Swapping side chains on a minibinder for an Asp23/Gls24 family protein

A phenylalanine on a loop near the start of the target chain was the landmark of this binding site, its ring nestled among side chains from two of the binder's helices. The target was an Asp23/Gls24 family envelope stress response protein, possibly a single domain of it, and the binder was a four-helix protein of 79 residues. All structures and binding outcomes here are computational predictions, not experimental measurements.

Target sequence: MNKGLINNNFGQVRISGEVIAMYAGLQAVECFGIVGMAAINMRDGLVRLLKRDSLSKGISVNIIDNKVSIDFHVIVSYGVSIMAVSDNLMTSVKYKVEKFSGMQVDKINVFVEGVRVID

Starting binder: SSEELLKAMFQELLDMPEEELERYLEGGPNGELDDEQTMIIIQFAMLLVVTFGGSPAFDPAKVRKLRRVLTRAYRRLNQ

The two are predicted to dock like this:
């Protein structure tokens, strides 16, 4: 099933893969060369993105035995090292998702779908 | 940074009056979210509390309020 069970300050909580995908998308905004994250707040920004499924777009999460696998499908900026973007995603996202969710990240795959010139 | 964004989102939740927060967690500010989308918001907010709720940067009374409201909202939808 695509849900994890965690114990935290709220007790035992089910966490869906979609929540992890949304969080991973927010963390990806810091990675060089990733395009497409809008400024977001709780009141209306996040709600609009949920209605459009924009925040987790290009991110697939699978949770099996409370281990998380994340696939990123990204568009990178022209002139950016694909290897550097991939390394940054893997390093940053793994640590932050593990801290945030309390679940182990088993693997992260990065698929580069295209290249875009930054205006 | 993403951490600064997440802290700002957390502070925004902390600053909502309890009545506004309850309505927000029932289906978004305009009642436009279905139960699945609302649960995503609730779970995300719960993880913000886990991540930042112990930090001295945030008012502990507001954190306790947010935690209580989130717990009720989660239980309502997770039945």

That landmark was the target's Phe10, contacted by the binder's Met46, Val49, Val50, Arg67 and Leu70. Along the binder's third helix, Gln43 hydrogen-bonded to the backbone of target Arg14 and Ser16, while Phe44 and Leu47 lay against a hydrophobic surface that included target Ile15, Val19, Tyr23 and Phe100. The binder's first two helices reached target Met42 and Arg43. Each mutant was made from the best design so far, called the current lead, and compared with it.

The first mutant combined E20M, P29D, L47G and L70F, and the calculation rated it level with the starting design. Binder position 20 gave up a salt bridge to target Arg43, and position 29 left target Val47. Glycine at 47 kept only a trace of the leucine's contact with target Ile15, Phe100 and Ser101, and Phe70 merely grazed target Phe10. New contacts from binder Tyr24 to target Val47 and from binder Thr51 to the backbone of target Lys99 may have compensated. None of the swaps was kept.

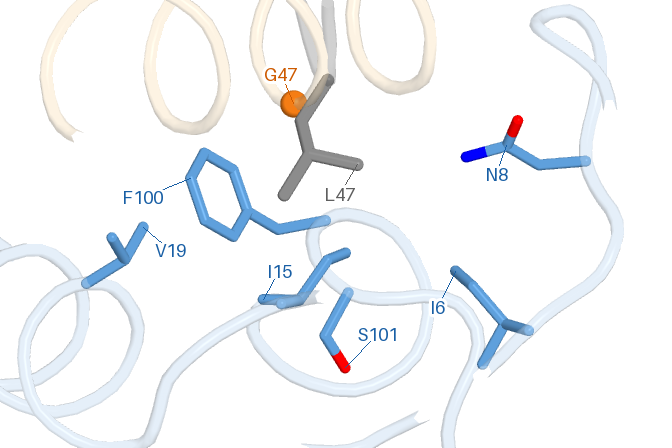
L47G near target Ile15, Val19, Phe100 and Ser101, with the old side chain in gray, the new one in orange and target residues in blue. Each close-up shows one of several predicted models, with close polar atoms joined by dashes; the text counts only contacts that most of the models share.

S2T, E12V, M16I and L47N together produced a predicted loss. The mutant could not be placed reliably on the target, so only the old contacts offered clues. Binder Ser2 had hydrogen-bonded to target Gln27 and Glu30, Glu12 and Met16 had met target Arg43, and Leu47 had occupied a hydrophobic patch. A polar asparagine would suit that patch poorly, but the blame could not be assigned to one swap.

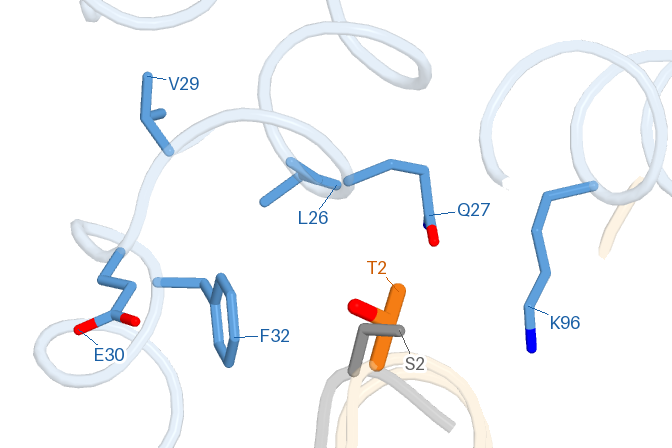
S2T beside target Leu26, Gln27 and Glu30.

I41V, in the binder's third helix, made no appreciable difference to predicted binding. The isoleucine had rested on target Leu46 and Leu50, whereas valine, one carbon smaller, only brushed target Met42 and Leu50. The extra carbon was apparently dispensable, and the current lead stayed as it was.

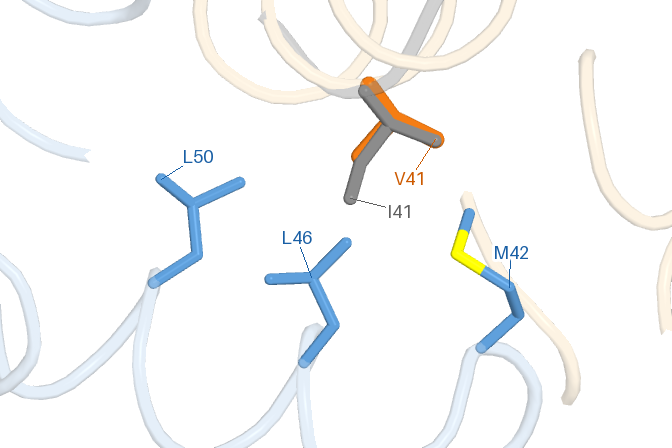
I41V with target Met42, Leu46 and Leu50.

The calculation disfavored the combination of L47F, L48I, V50S and L70V, and found no dependable binding arrangement for it. Binder Val50 and Leu70 had both lain against target Phe10, so serine and valine would offer that ring less hydrocarbon. Leu47 and, faintly, Leu48 had touched target Phe100, where a bulkier or differently branched side chain might fit badly. Any of these could have contributed.

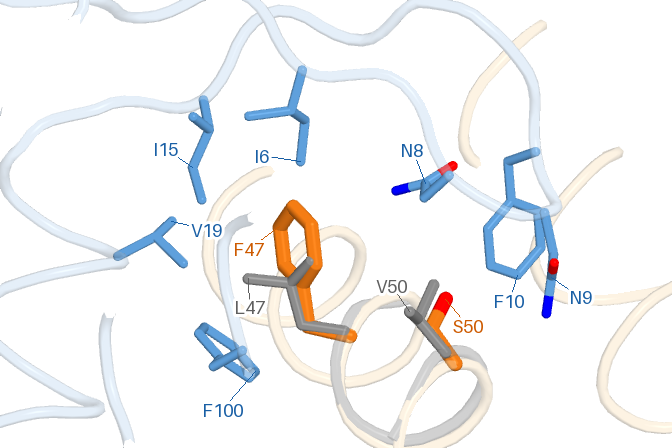
L47F and V50S near target Asn8, Phe10, Ile15 and Phe100.

A57Q left the prediction essentially unchanged. This position lay in a binder loop, and neither alanine nor glutamine made a lasting contact with the target. The swap was not retained.

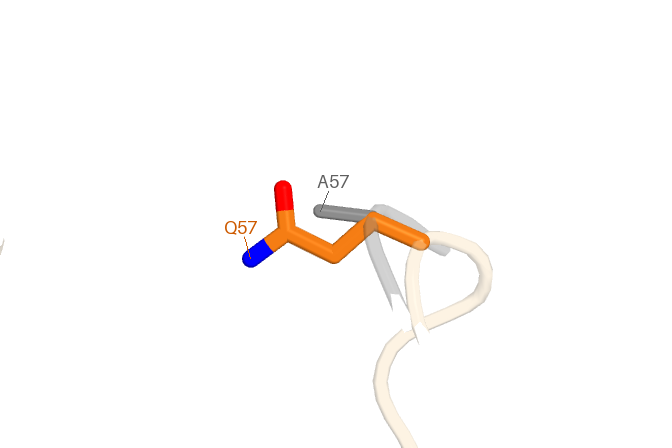
A57Q, with no target residue close enough to be drawn.

E32D, in the loop before the binder's third helix, was also neutral in the calculation. Glutamate had leaned on target Val47, and the shorter aspartate instead formed a salt bridge with target Lys51. One contact seemed to pay for the other, and Glu32 stayed.

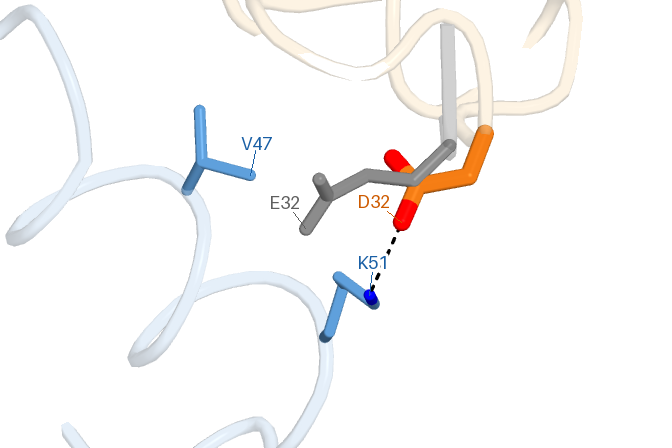
E32D beside target Val47 and Lys51.

A mutant carrying E3W, L13D, E32K and E36D registered a predicted loss, with no trustworthy model of the complex. Binder Glu3 had made no regular contact, and aspartate at 36 preserved a negative charge that had sat near target Glu18. The likelier culprits were L13D, which put a charge where leucine had met target Met42, and E32K, which brought a positive charge toward target Lys51. Neither was tested alone.

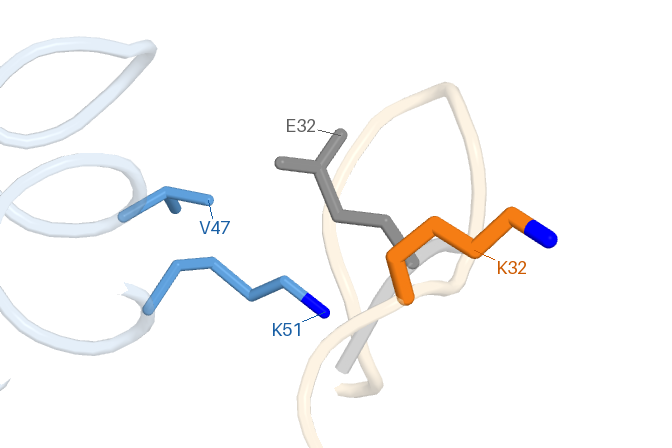
E32K near target Val47 and Lys51, with the mutant laid onto the earlier design's pose.

E20Q, in the binder's second helix, was strongly favored by the calculation and became the current lead. Glutamate had formed a salt bridge with target Arg43, while the uncharged glutamine held no steady contact at all. Binder Glu12 also lost its salt bridge to Arg43 and its hydrogen bond to the backbone of target Met42. Meanwhile, binder Ser2 and Leu6 settled against target Leu26, and binder Met9 moved from target Met42 to Leu49.

Perhaps releasing Arg43 let the first helix find a better hydrophobic seat. Removing the salt bridge was no guarantee, however, since the earlier mutant containing E20M had also lost it, in the company of other swaps, and had only broken even.

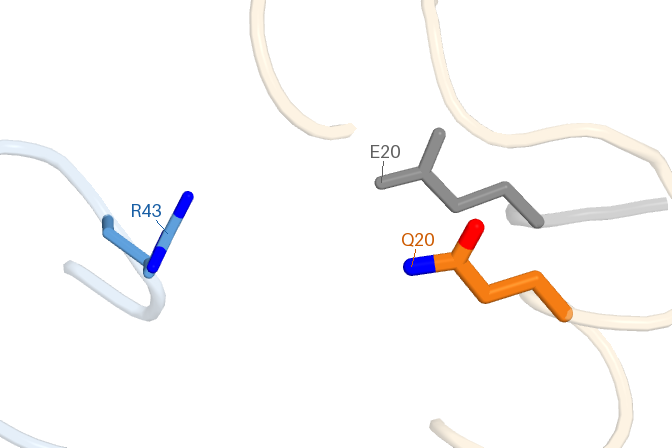
E20Q and target Arg43.

With L13Y, in the binder's first helix, came a large predicted loss. In the current lead, Leu13 lay against target Leu46, and the tyrosine mutant yielded no reliable complex. A broad, rigid ring may have been too much for the space available.

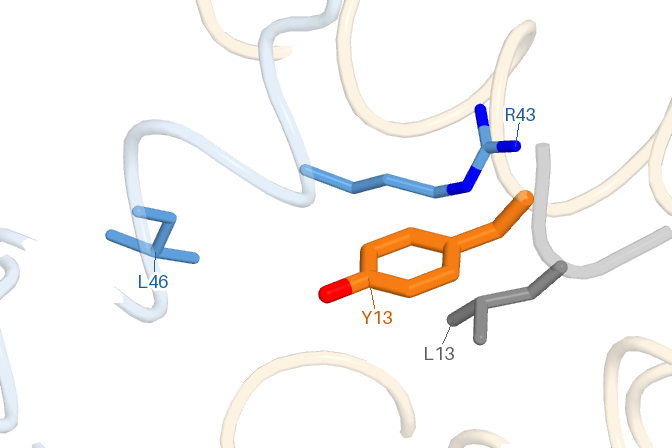
L13Y near target Arg43 and Leu46.

N30D brought a predicted gain and was carried forward alongside E20Q. Neither asparagine nor aspartate at this binder loop position had a persistent partner on the target, so the contacts did not explain the result. An effect on loop shape or overall charge was possible.

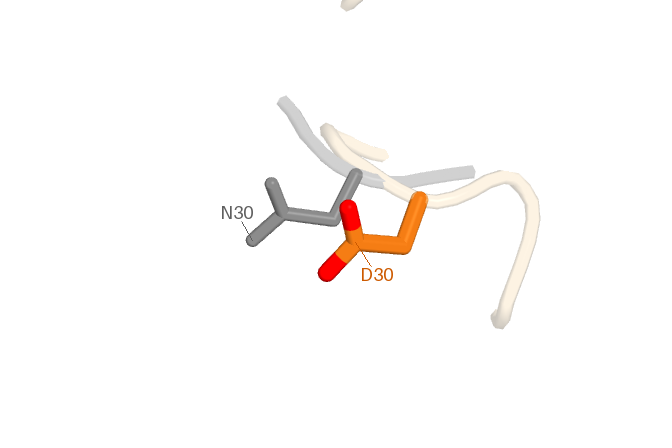
N30D, with no target residue near enough to appear.

The calculation heavily disfavored A45Y, in the binder's third helix. Alanine had scarcely reached target Leu46, and tyrosine pressed against it. Yet binder Met9 slipped from target Leu49 back to Met42, binder Glu12 returned to target Met42 and Arg43, and binder Leu48 lost target Phe100. The ring seemed to win its own contact by disturbing the fit elsewhere, partly reversing the shift seen with E20Q.

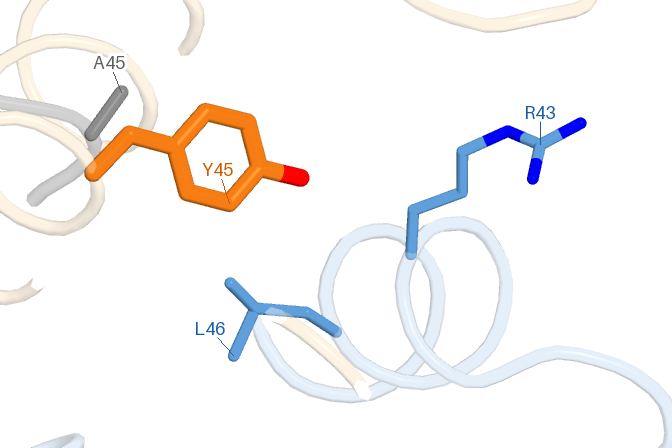
A45Y beside target Arg43 and Leu46.

R67Q, in the binder's fourth helix, resulted in a predicted loss. Arginine had hydrogen-bonded to the backbone of target Asn9 and lain along both Asn9 and Phe10. Glutamine preserved the hydrogen bond and the Phe10 contact but no longer rested on Asn9, and binder Leu48 again parted from target Phe100. Arginine's length or charge probably offered something beyond the hydrogen bond.

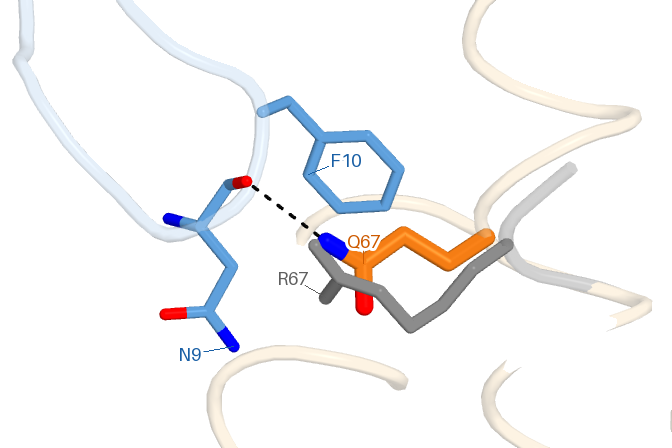
R67Q with target Asn9 and Phe10.

For F52Y, in the third helix, the calculation showed no real preference. Neither ring engaged the target consistently, so the added hydroxyl had no evident partner there. The binder kept Phe52.

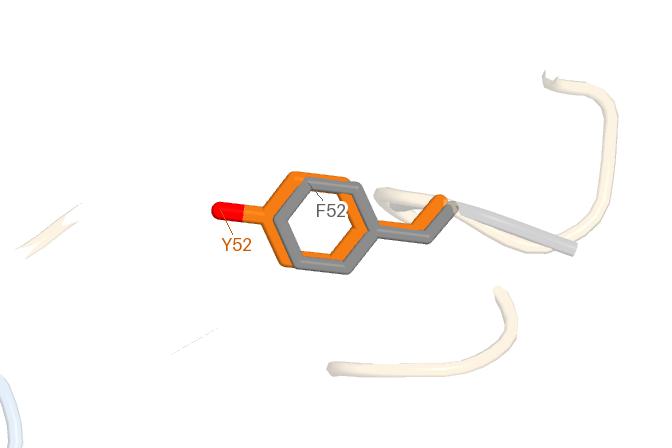
F52Y, with no target residue within drawing range.

E12H, in the first helix, was disfavored by the calculation. By this stage binder Glu12 only skimmed target Arg43, Asp44 and Gly45. Histidine lay against target Met42 and Arg43 and hydrogen-bonded to their backbone, but binder Leu48 lost target Phe100. A closer grip on this edge of the site may have cost some fit at the center.

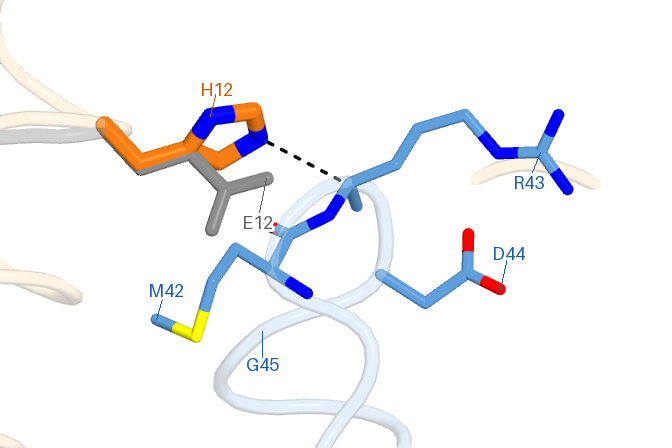
E12H beside target Met42, Arg43, Asp44 and Gly45.

L47K caused a steep predicted loss, and no convincing complex emerged. Binder Leu47 had sat against target Ile15 and Phe100, where lysine would probably have to bury its charge without a partner. Since glycine had been tolerated here in a combined mutant, the trouble was more plausibly the intruding charge than the missing leucine.

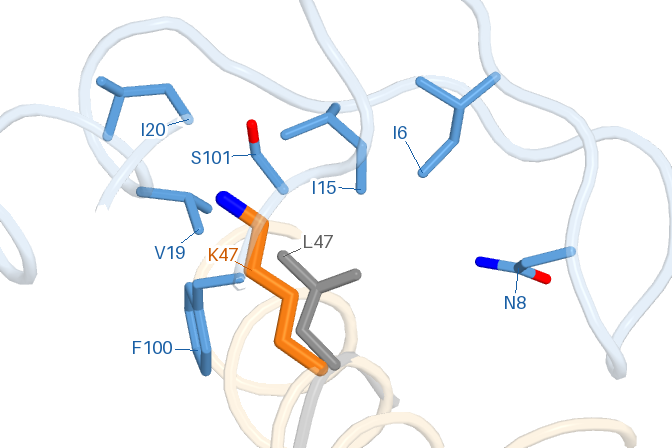
L47K near target Ile15, Val19 and Phe100, with the mutant laid onto the earlier design's pose.

L13F was strongly disfavored by the calculation. Binder Leu13 now touched target Leu46 only lightly, and phenylalanine made fuller contact. The first helix also added contacts with target Gln27 and Met42, but binder Met9 lost target Leu49, Gln37 lost target Leu50, and Leu48 lost target Phe100. Taken with L13Y, this suggested that aromatic bulk was the problem at position 13, with or without a hydroxyl.

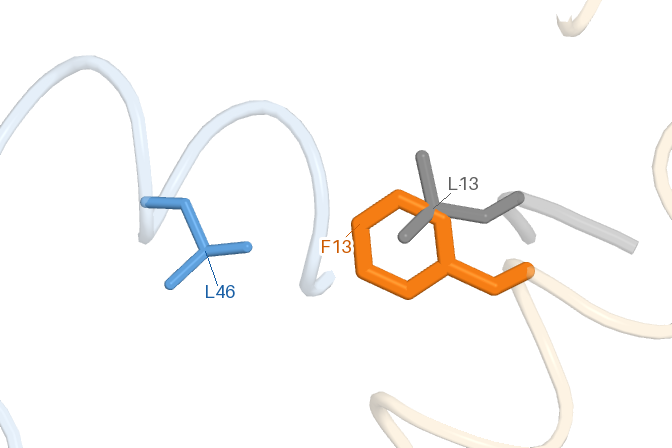
L13F against target Leu46.

L5V, Q37E, I41V and T51N together delivered a predicted gain, and all four were kept. Binder position 5 gave up a faint contact with target Leu26. Glu37 still rested on target Leu50, as glutamine had, and added a salt bridge to target Lys51. Val41 retained target Leu46 and Val47 but let go of Leu50. Where threonine had just grazed target Phe100, Asn51 lay against it and hydrogen-bonded to its backbone. Binder Glu32, Leu33 and Leu47 also picked up target Val47, Lys51 and Ser101, respectively. The new polar contacts were plausible contributors, particularly as I41V alone had been neutral in the starting design, but neither was isolated.

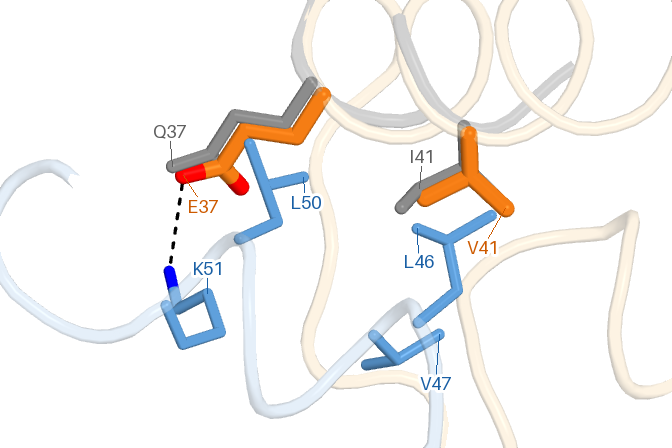
I41V and Q37E with target Leu46, Val47, Leu50 and Lys51.

That mutant was the best design overall. It carried L5V, E20Q, N30D, Q37E, I41V and T51N, had a confidently modelled interface, and was favored over the starting design by a wide margin.

Final binder: SSEEVLKAMFQELLDMPEEQLERYLEGGPDGELDDEETMIVIQFAMLLVVNFGGSPAFDPAKVRKLRRVLTRAYRRLNQ

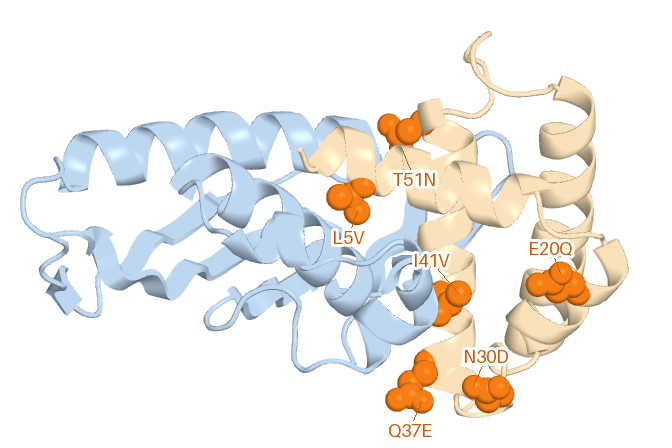
The whole final complex, with the target in pale blue, the binder in pale orange and the side chains that differ from the start as orange spheres.

For this target, the predictions favored an interface built around a largely hydrophobic third helix. Binder Ile40, Phe44, Leu47 and Leu48 covered the surface formed by target Ile15, Val19, Tyr23, Leu46 and Phe100, while Met46, Val49, Val50 and Leu70 gathered around target Phe10. Binder Gln43, Arg67 and Tyr74 supplied hydrogen bonds to the target's backbone, with arginine preferred over glutamine at 67. In the first helix, Ser2 bonded to target Gln27 and Glu30, and Leu6 and Met9 provided hydrophobic contact. The calculation also favored glutamine at 20, aspartate at 30 and, as part of a set, an acid at 37 facing target Lys51 and an asparagine at 51 facing target Phe100.

The predictions argued against a positive charge at binder position 47, aromatic rings at 13, tyrosine in place of the small Ala45, and histidine at 12. Tighter contact with target Met42 and Arg43 did not bring a predicted gain, and several disfavored mutants shared the loss of binder Leu48's contact with target Phe100. The favored designs kept that central hydrophobic fit and held the Arg43 edge only loosely.